Two helices against S100-A10: a residue-by-residue look at a designed minibinder

Our target is Protein S100-A10, best known in biology as the partner of annexin A2, and this is the chain we work with: MVVPSELEKAMEIFLMCFHKYSGDKEYLTKGDLQKLMENEFPEFLKNQNDPLAVDKIMKDLDQCRDGRVNFHSYFSLLAGLTIACNDYYTRHMIPNKK

Against it we place a small designed protein of 84 residues, and this is the sequence we start from: SRLERLKKFLEMTQEAFTDHLNNRVRRLNEERAEEIAASDSEEEKEEIREAYDEEIAYVKEKAAEAEAEVSNKIIEEIEEEEAN

Predicted complex (target, then binder):
């Protein structure tokens, strides 16, 4: 039985998530990014406690300033979320709850 | 091939962390400039500079730590695939 690794499964999920919101155009507009963040990362978005959070994320990701977030830029968003998640675990999830 | 996909994934992963870090640092430098411009004293300006220097160093360290965790797992899979 050949089964993809957990890492390969995760990559496929991230790819499918990008295409769910980008559709055939293969980029995200700000509106697409808003829906993606609200539906897939609601707790992260809520923790920013900032009504302009998506605007700020869009400015970081829109390197060409054309209002379009390609997959490469989307993947840099995922890297940032991974960094934040890893940092949260090291700060707040101290293994010894005493 | 699986090997080619894993190598591409590693490259894309490393680029994603680099791009994120560069964007984060750029934003911190912009915020520092804004806070310094709003400051009334050189003592306060120096405190702002030091705080942002520490934050930038922290962000770089956490990005490197997270990237190593992800990249090492991809590298392990590449090495396993090359052994076959």
């Amino acid at each position: 039985m050949v089964v993809p690794s957990e890492l390969e499964k995760a990559m496929e999920i991230f790819l499918m998530c990008f295409h769910k919101y980008s559709g055939d155009k293969e980029y995200l507009t700000k509106g697409d990014l808003q829906k993606l963040m609200e539906n897939e990362f609601p707790e992260f978005l809520k923790n920013q406690n900032d009504p302009l959070a998506v605007d700020k994320i869009m400015k970081d990701l829109d390197q060409c300033r054309d209002g379009r977030v390609n997959f490469h830029s989307y993947f840099s968003l995922l890297a940032g979320l991974t960094i934040a998640c890893n940092d949260y675990y090291t700060r707040h999830m101290i293994p010894n709850k005493k | 091939s699986r090997l080619e996909r894993l190598k591409k994934f590693l490259e894309m992963t490393q680029e994603a962390f680099t791009d994120h870090l560069n964007n984060r640092v750029r934003r911190l430098n912009e915020e520092r400039a804004e806070e310094i411009a709003a400051s009334d004293s050189e003592e306060e300006k120096e405190e702002i500079r030091e705080a942002y220097d520490e934050e930038i160093a922290y962000v770089k360290e956490k990005a490197a730590e997270a990237e190593a965790e992800v990249s090492n797992k991809i590298i392990e899979e590449i090495e396993e695939e090359e052994a076959n």

The structures here, and every statement about better or worse binding, are computed; they are plausible, but nobody has measured them.

Let's look at how the starting design sits. Two of its helices meet the target. On helix 1, the binder's Phe9, Met12, Ala16 and Phe17 lie along a greasy strip of the target that includes Met11, Phe75, Ala79 and Ile83. Around that strip the contacts turn polar. The binder's Arg2 forms a salt bridge with the target's Glu8, Arg27 forms one with Asp60, and the side chain of Asn23 hydrogen-bonds to the backbone of Asp60. Helix 2 adds Lys62, paired with the target's Asp87, Ile74 against Leu7, and Glu77, which hydrogen-bonds to Ser5. So we have an oily center with charged edges. We now change the binder a little at a time, always comparing with the best design so far, which I'll call the baseline.

We begin on helix 2 with A63Y. Next to the baseline, the A63Y variant is predicted to bind the target far worse. In the baseline, Ala63 is a tiny side chain that only grazes the target's Ile83. With tyrosine there, the model no longer settles on a trustworthy complex, so there are no new contacts to read. My inference is that a large ring is simply too big for a spot that alanine fills so lightly. The baseline stays as it was.

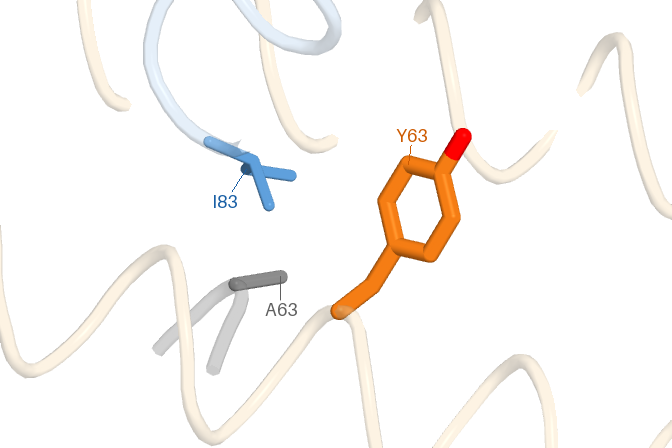
The A63Y swap in close-up, with the old side chain in gray, the new one in orange and the target's Ile83 in blue. Throughout, dashed lines are the polar contacts of just the one model drawn; only those that persist from model to model count as bonds in the text.

Next, N23Y, on helix 1. Here is the call for N23Y: predicted binding is down. Asn23 is the residue whose side chain hydrogen-bonds to the backbone of the target's Asp60. The tyrosine variant gives no dependable complex, so we can't say what replaces that bond. Tyrosine can hydrogen-bond too, but it is much larger, and size is the likelier problem. We keep asparagine and the same baseline.

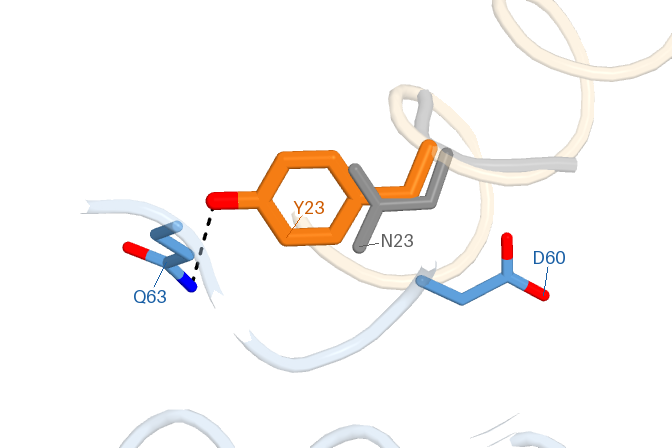
The N23Y swap in close-up, with the target's Asp60 and Gln63.

Now to the start of helix 1, and R2E. The R2E variant, set against the baseline, is a far weaker predicted binder of the target. Arg2 is positive, and it lies against the target's Glu8 and forms a salt bridge with it. Glutamate reverses that charge, so negative would face negative. Repulsion is the natural inference, though the model offers no reliable pose in which to see it. Arginine stays, and the baseline is unchanged.

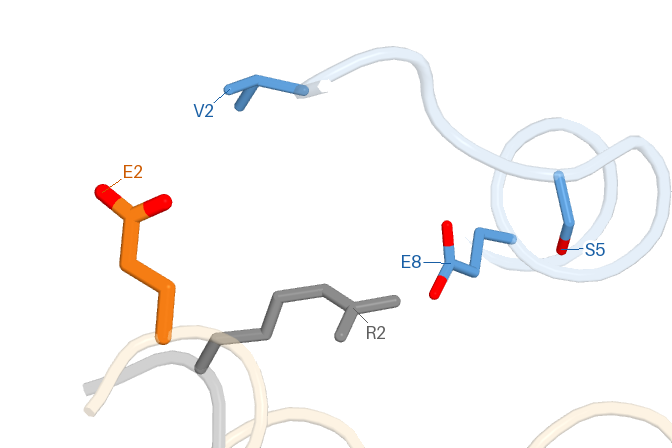
The R2E swap in close-up, with the target's Val2, Ser5 and Glu8.

In the middle of helix 1 we try A16G. Introduced into the baseline, A16G produces a predicted gain in binding to the target. Ala16 rests against the target's Phe75. Gly16 has no side chain to speak of, and it makes only light contact with Phe75, Ser76 and Ala79. So the gain doesn't come from a bigger contact at this position. Perhaps the smaller residue eases a tight fit between the helix and the target, but that is an inference. This variant becomes the new baseline.

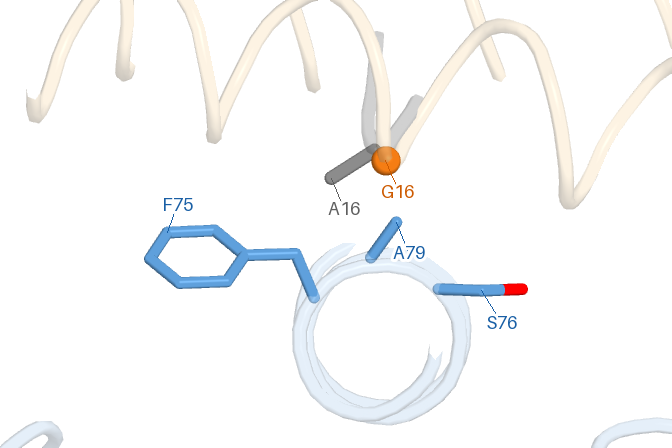
The A16G swap in close-up, with the target's Phe75, Ser76 and Ala79.

Two turns earlier on the same helix sits Phe9, and the swap is F9Y. Next to the baseline, the F9Y variant is predicted to bind the target worse. Phe9 lies on the target's Met11. Tyr9 still does, and it reaches Leu15 as well, so the local contact actually grows. Elsewhere, the binder's Ala66 loses its contact with Asn86, and Glu77 loses its contact with Leu7. One plausible reason is that tyrosine brings a polar hydroxyl into oily surroundings. The phenylalanine stays, and so does the baseline.

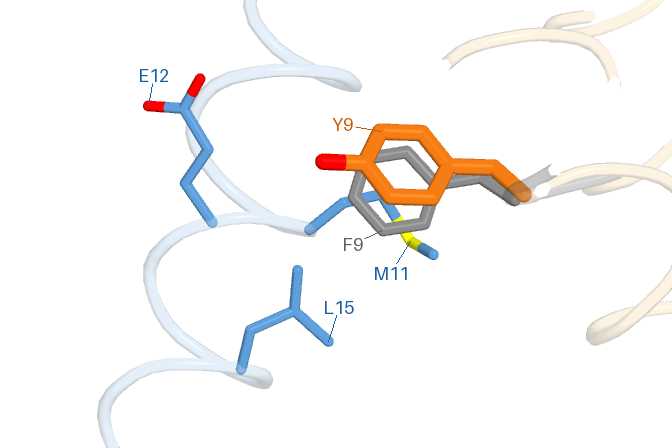
The F9Y swap in close-up, with the target's Met11, Glu12 and Leu15.

The next variant carries three swaps together: L21V on helix 1, with V59H and I74F on helix 2. Here is the call for L21V, V59H and I74F: predicted binding is up. Residue 21 has no steady contact with the target before or after. His59 now rests on the target's Ile83, where Val59 touched nothing steadily. Phe74 keeps the contact with Leu7 that Ile74 had, and adds Met11. A broad aromatic ring suits that greasy pair, so I74F may well help, but the three swaps came together and we can't divide the credit. There are changes further off, too: the binder's Arg24 gains a salt bridge with Asp60, while Lys62 loses the one with Asp87. All three swaps go into the new baseline.

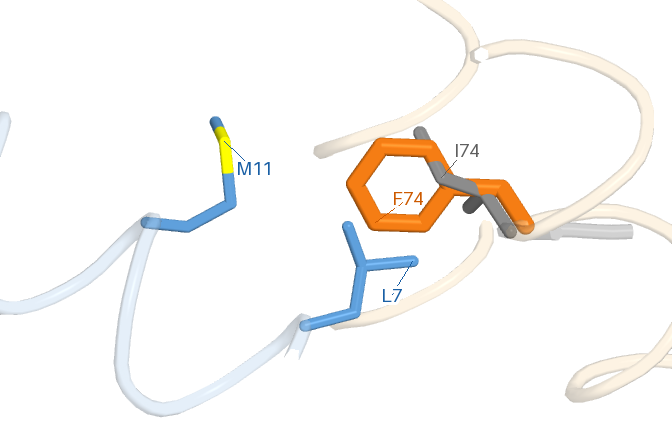
The I74F swap in close-up, with the target's Leu7 and Met11.

Another set of three: T13I and G16N on helix 1, and F74L on helix 2. The T13I, G16N and F74L variant, set against the baseline, is a far weaker predicted binder of the target. Thr13 and Gly16 each make only light contact, Thr13 with Met11 and Phe75, and Gly16 with Phe75, Ser76 and Ala79. Phe74 does more, lying on Leu7 and Met11. The variant yields no complex we can trust. Asparagine puts bulk and polarity where glycine had neither, and that may be the trouble, but nothing here separates the three. The baseline stands.

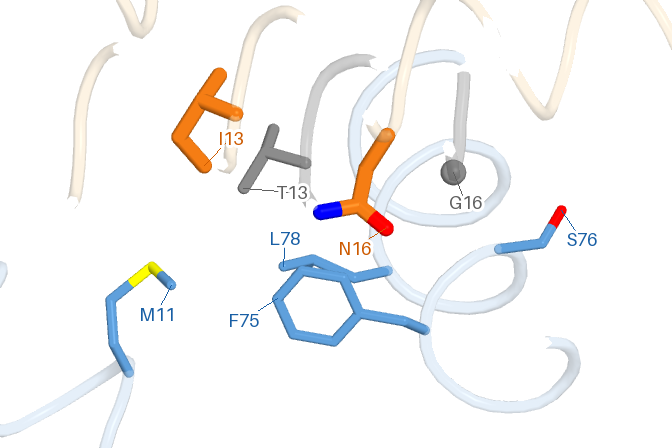
The G16N and T13I swaps in close-up, with the target's Met11, Phe75, Ser76 and Leu78.

Near the end of helix 2 comes E77D. Introduced into the baseline, E77D produces a large predicted loss in binding to the target. Glu77 hydrogen-bonds to the target's Ser5 and lies against Leu7, despite having the like-charged Glu8 close by. Aspartate has the same charge on a shorter side chain, so reach is the reasonable suspect. No dependable pose exists to confirm it. Glutamate remains in the baseline.

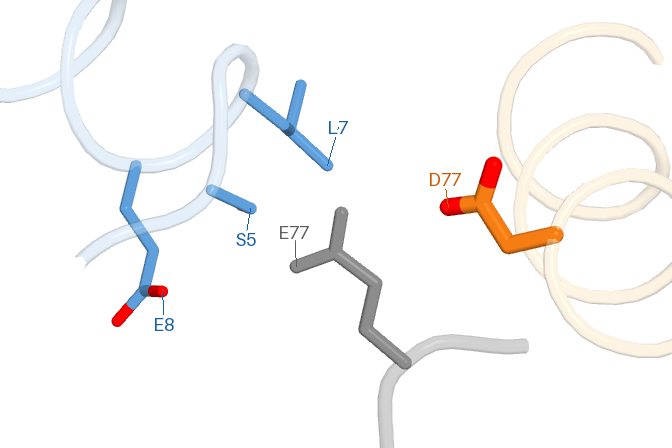
The E77D swap in close-up, with the variant laid onto the earlier design's pose and the target's Ser5, Leu7 and Glu8 shown.

Back on helix 1, we swap F17L. Next to the baseline, the F17L variant is predicted to bind the target far worse. Phe17 lies across three target residues, Ala79, Thr82 and Ile83. Leucine is also greasy, but it is smaller and has no ring, so it probably fills this site less well. Again the model gives no firm complex for the variant. Phe17 stays, in an unchanged baseline.

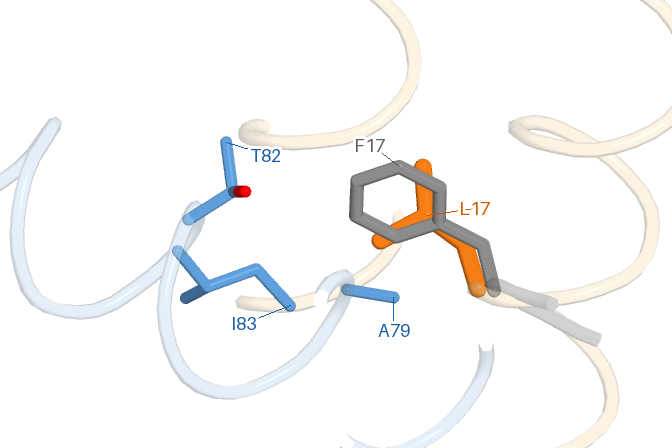
The F17L swap in close-up, with the target's Ala79, Thr82 and Ile83.

The same kind of swap, one helix stretch earlier, is F9L. Here is the call for F9L: predicted binding is up. Phe9 rests on the target's Met11 and Leu15. Leu9 touches those two and Phe75 only lightly. Meanwhile, the binder's Lys62 regains its salt bridge with Asp87, and Ala66 regains its contact with Asn86. It may be that a smaller, fully nonpolar side chain fits better here, which would also agree with the result for tyrosine. Leu9 goes into the new baseline.

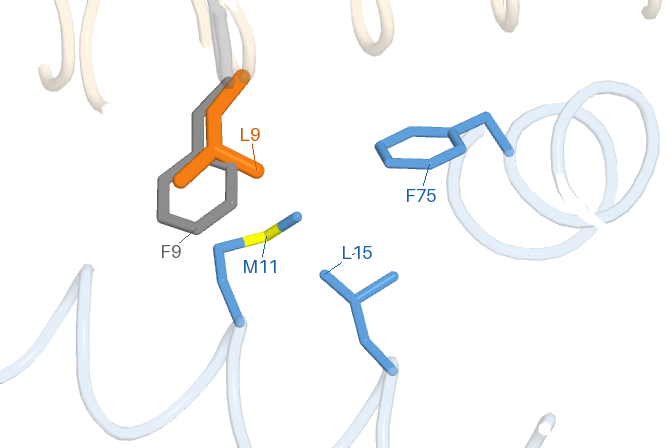
The F9L swap in close-up, with the target's Met11, Leu15 and Phe75.

Three swaps again: L6A and E30Q on helix 1, and A63V on helix 2. The L6A, E30Q and A63V variant, set against the baseline, is a far weaker predicted binder of the target. Each position has a job: Leu6 lies against Glu8, Glu30 forms a salt bridge with the target's Arg65, and Ala63 sits on Ile83. The variant trims the first, removes the charge from the second and enlarges the third. Any of these could hurt, and with no reliable pose we can't say which does. The baseline is kept.

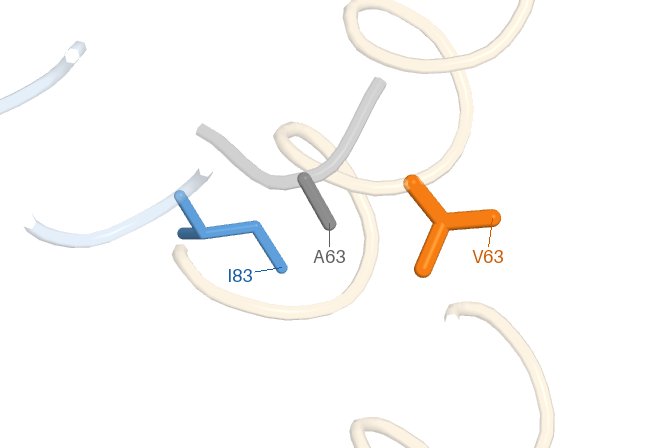
The A63V swap in close-up, with the variant laid onto the earlier design's pose and the target's Ile83 shown.

Now K62S, on helix 2. Introduced into the baseline, K62S produces a predicted loss in binding to the target. Lys62 lies along Asp87 and forms a salt bridge with it. Ser62 only brushes Ile83, Asn86 and Asp87. Serine is short and uncharged, so it can't replace that pairing, which is the likely reason. The binder's Arg26 also loses a hydrogen bond to the backbone of Asp62. Lysine stays, and the baseline with it.

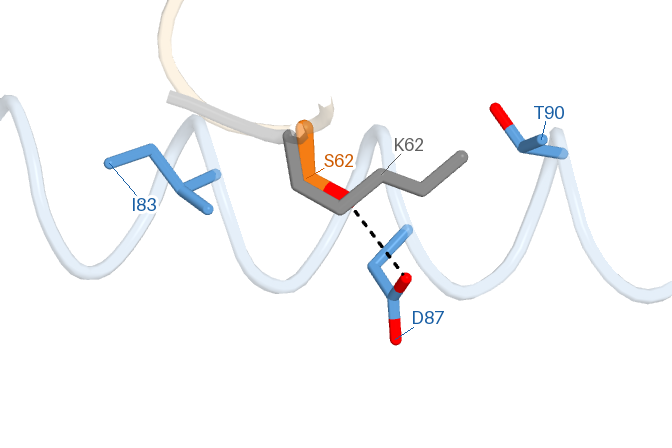
The K62S swap in close-up, with the target's Ile83, Asp87 and Thr90.

Close to the tail of the binder we try E81A. Next to the baseline, the E81A variant is predicted to bind the target better. Yet residue 81 has no steady contact with the target, either as glutamate or as alanine. Elsewhere, Leu9 settles more firmly on Phe75, and Lys62 loses its salt bridge with Asp87. One gain and one loss don't explain the result, so I'd leave the cause open. Ala81 joins the new baseline.

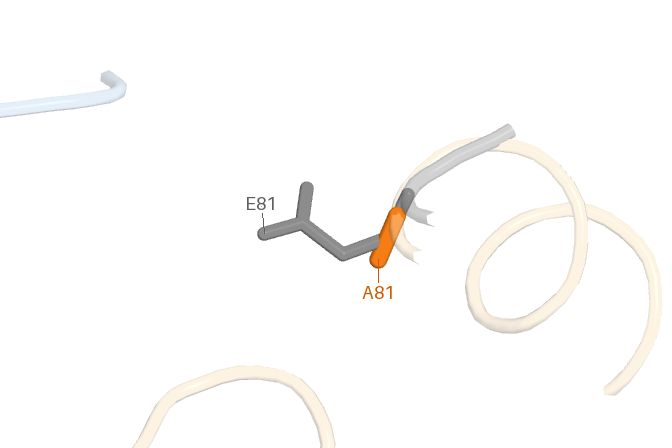
The E81A swap in close-up, where no target residue is close enough to be drawn.

Another set: E15Q and R27W on helix 1, with V70T on helix 2. Here is the call for E15Q, R27W and V70T: predicted binding is down. Gln15 keeps the contact with His72 that Glu15 had. Thr70 touches Thr82 more lightly than Val70 did. The biggest change is at 27, where Arg27 has a salt bridge with Asp60 and lies along Lys56 and Lys59. Trp27 contacts Lys59 and Arg65 and hydrogen-bonds to the backbone of Lys59, but the salt bridge is gone. That loss may matter most, though the swaps aren't separated. The baseline holds.

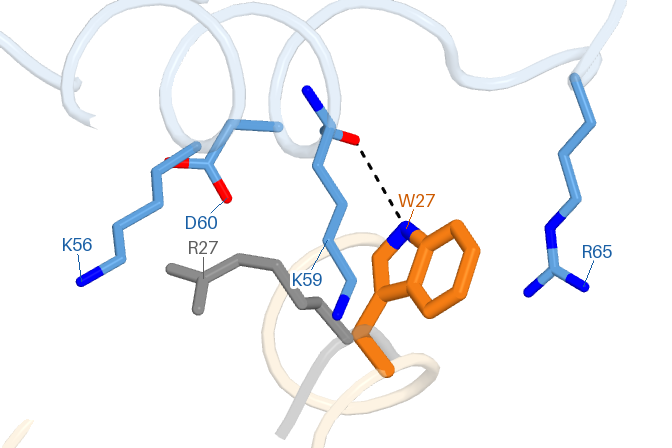
The R27W swap in close-up, with the target's Lys56, Lys59, Asp60 and Arg65.

Next, R5K on helix 1, with V70Y and E77H on helix 2. The R5K, V70Y and E77H variant, set against the baseline, is a far weaker predicted binder of the target. Arg5 has a salt bridge with Glu8, while Lys5 makes no steady contact. Tyr70 still rests on Thr82, as Val70 did. His77 keeps Leu7 but loses the hydrogen bond to Ser5. Two polar links vanish at once, which plausibly hurts, but we can't apportion the blame. The baseline is unchanged.

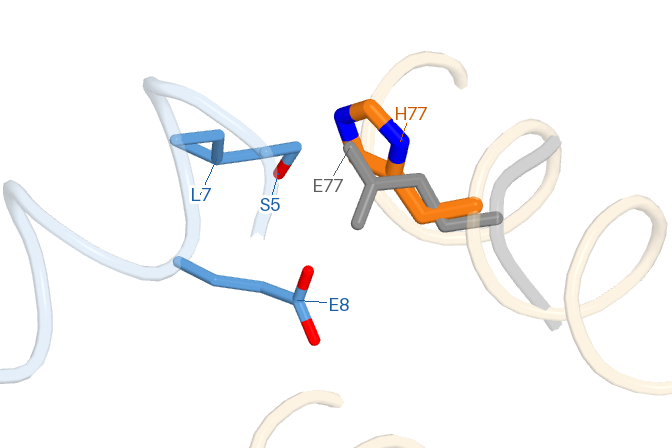
The E77H swap in close-up, with the target's Ser5, Leu7 and Glu8.

Late in helix 1 we have E30S, on its own. Introduced into the baseline, E30S produces a predicted loss in binding to the target. Glu30 forms a salt bridge with Arg65, and Ser30 makes no steady contact. Serine has no charge to offer Arg65, and that is the simplest inference. Other contacts go too, including the hydrogen bond from the backbone of Gly16 to Ser76. Glu30 stays in the baseline.

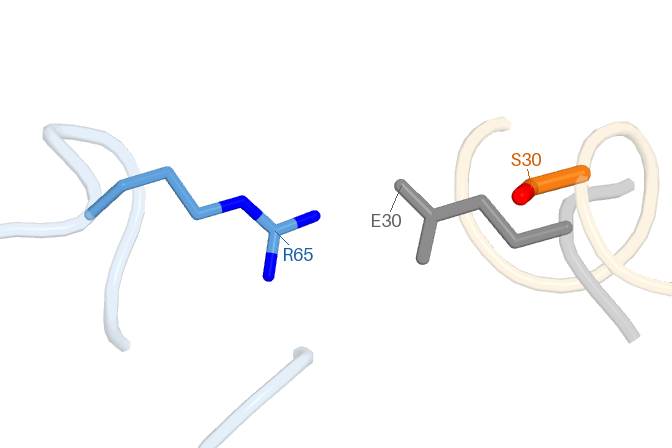
The E30S swap in close-up, with the target's Arg65.

Then H20A, in the middle of helix 1. Next to the baseline, the H20A variant is predicted to bind the target far worse. His20 covers Ser76, Ala79, Gly80 and Ile83. Ala20 has only faint contact with the first two. Alanine is probably too small to cover this patch. Leu9 also loses its hold on Phe75, and Gly16 its backbone hydrogen bond to Ser76. Histidine stays, and the baseline too.

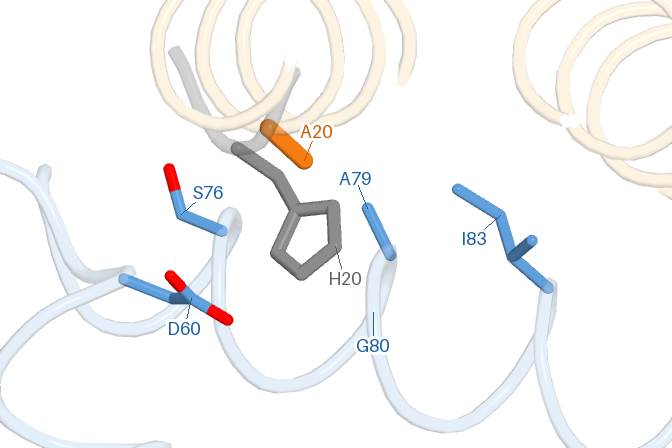
The H20A swap in close-up, with the target's Asp60, Ser76, Ala79, Gly80 and Ile83.

Finally, R27F. Here is the call for R27F: predicted binding is sharply down. Arg27 has its salt bridge with Asp60 and its contacts with Lys56 and Lys59. Phe27 keeps only Lys59. Phenylalanine has no charge to pair with Asp60, which is the likely cost. Asp19 does gain contacts with Gln63 and His72, but they don't rescue the variant. The baseline is kept.

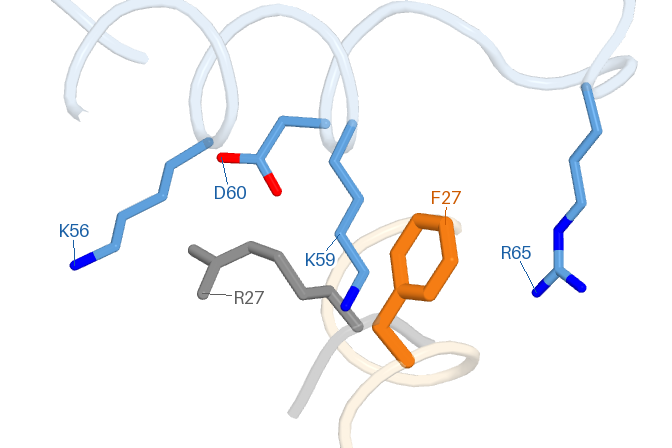
The R27F swap in close-up, with the target's Lys56, Lys59, Asp60 and Arg65.

So the overall best is the variant that brought in E81A, which also carries F9L, A16G, L21V, V59H and I74F. It is predicted to bind far better than the starting design, and its modelled interface is confident. Here is its sequence: SRLERLKKLLEMTQEGFTDHVNNRVRRLNEERAEEIAASDSEEEKEEIREAYDEEIAYHKEKAAEAEAEVSNKFIEEIEEAEAN

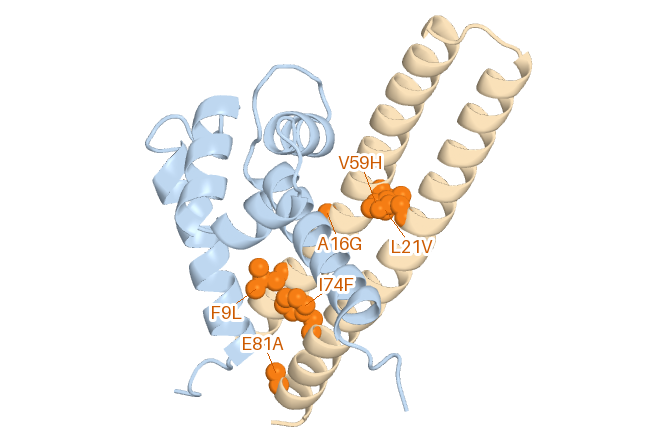
The whole final complex, with the target in pale blue, the binder in pale orange, and the side chains that differ from the start as orange spheres.

What does this target want from a binder? The predictions favor a greasy center on helix 1. Position 17 wants phenylalanine, since leucine there does far worse. Position 9 prefers leucine to phenylalanine, and tyrosine does worse still. Position 16 favors glycine over alanine; asparagine fails there, but only in company. Position 20 wants histidine rather than alanine.

Around that center, the predictions favor matched charges and well-placed polar groups. Keep arginine at 2 for Glu8, arginine at 27 for Asp60, glutamate at 30 for Arg65, and lysine at 62 near Asp87. Keep asparagine at 23, by the backbone of Asp60, and glutamate at 77, by Ser5. Arginine at 5 looks useful for Glu8, but it was only tested alongside other swaps.

On helix 2, position 63 should stay small: tyrosine fails alone, and valine fails as part of a set. Phenylalanine at 74 is promising against Leu7 and Met11, though never isolated. Alanine at 81 is favored for reasons the contacts don't show.

What to avoid, then, is reversing or deleting a paired charge, crowding a tight spot, or shrinking a side chain that covers a wide patch. And count contacts with care: at position 9, tyrosine touches more and is predicted to do worse, while leucine touches less and is predicted to do better.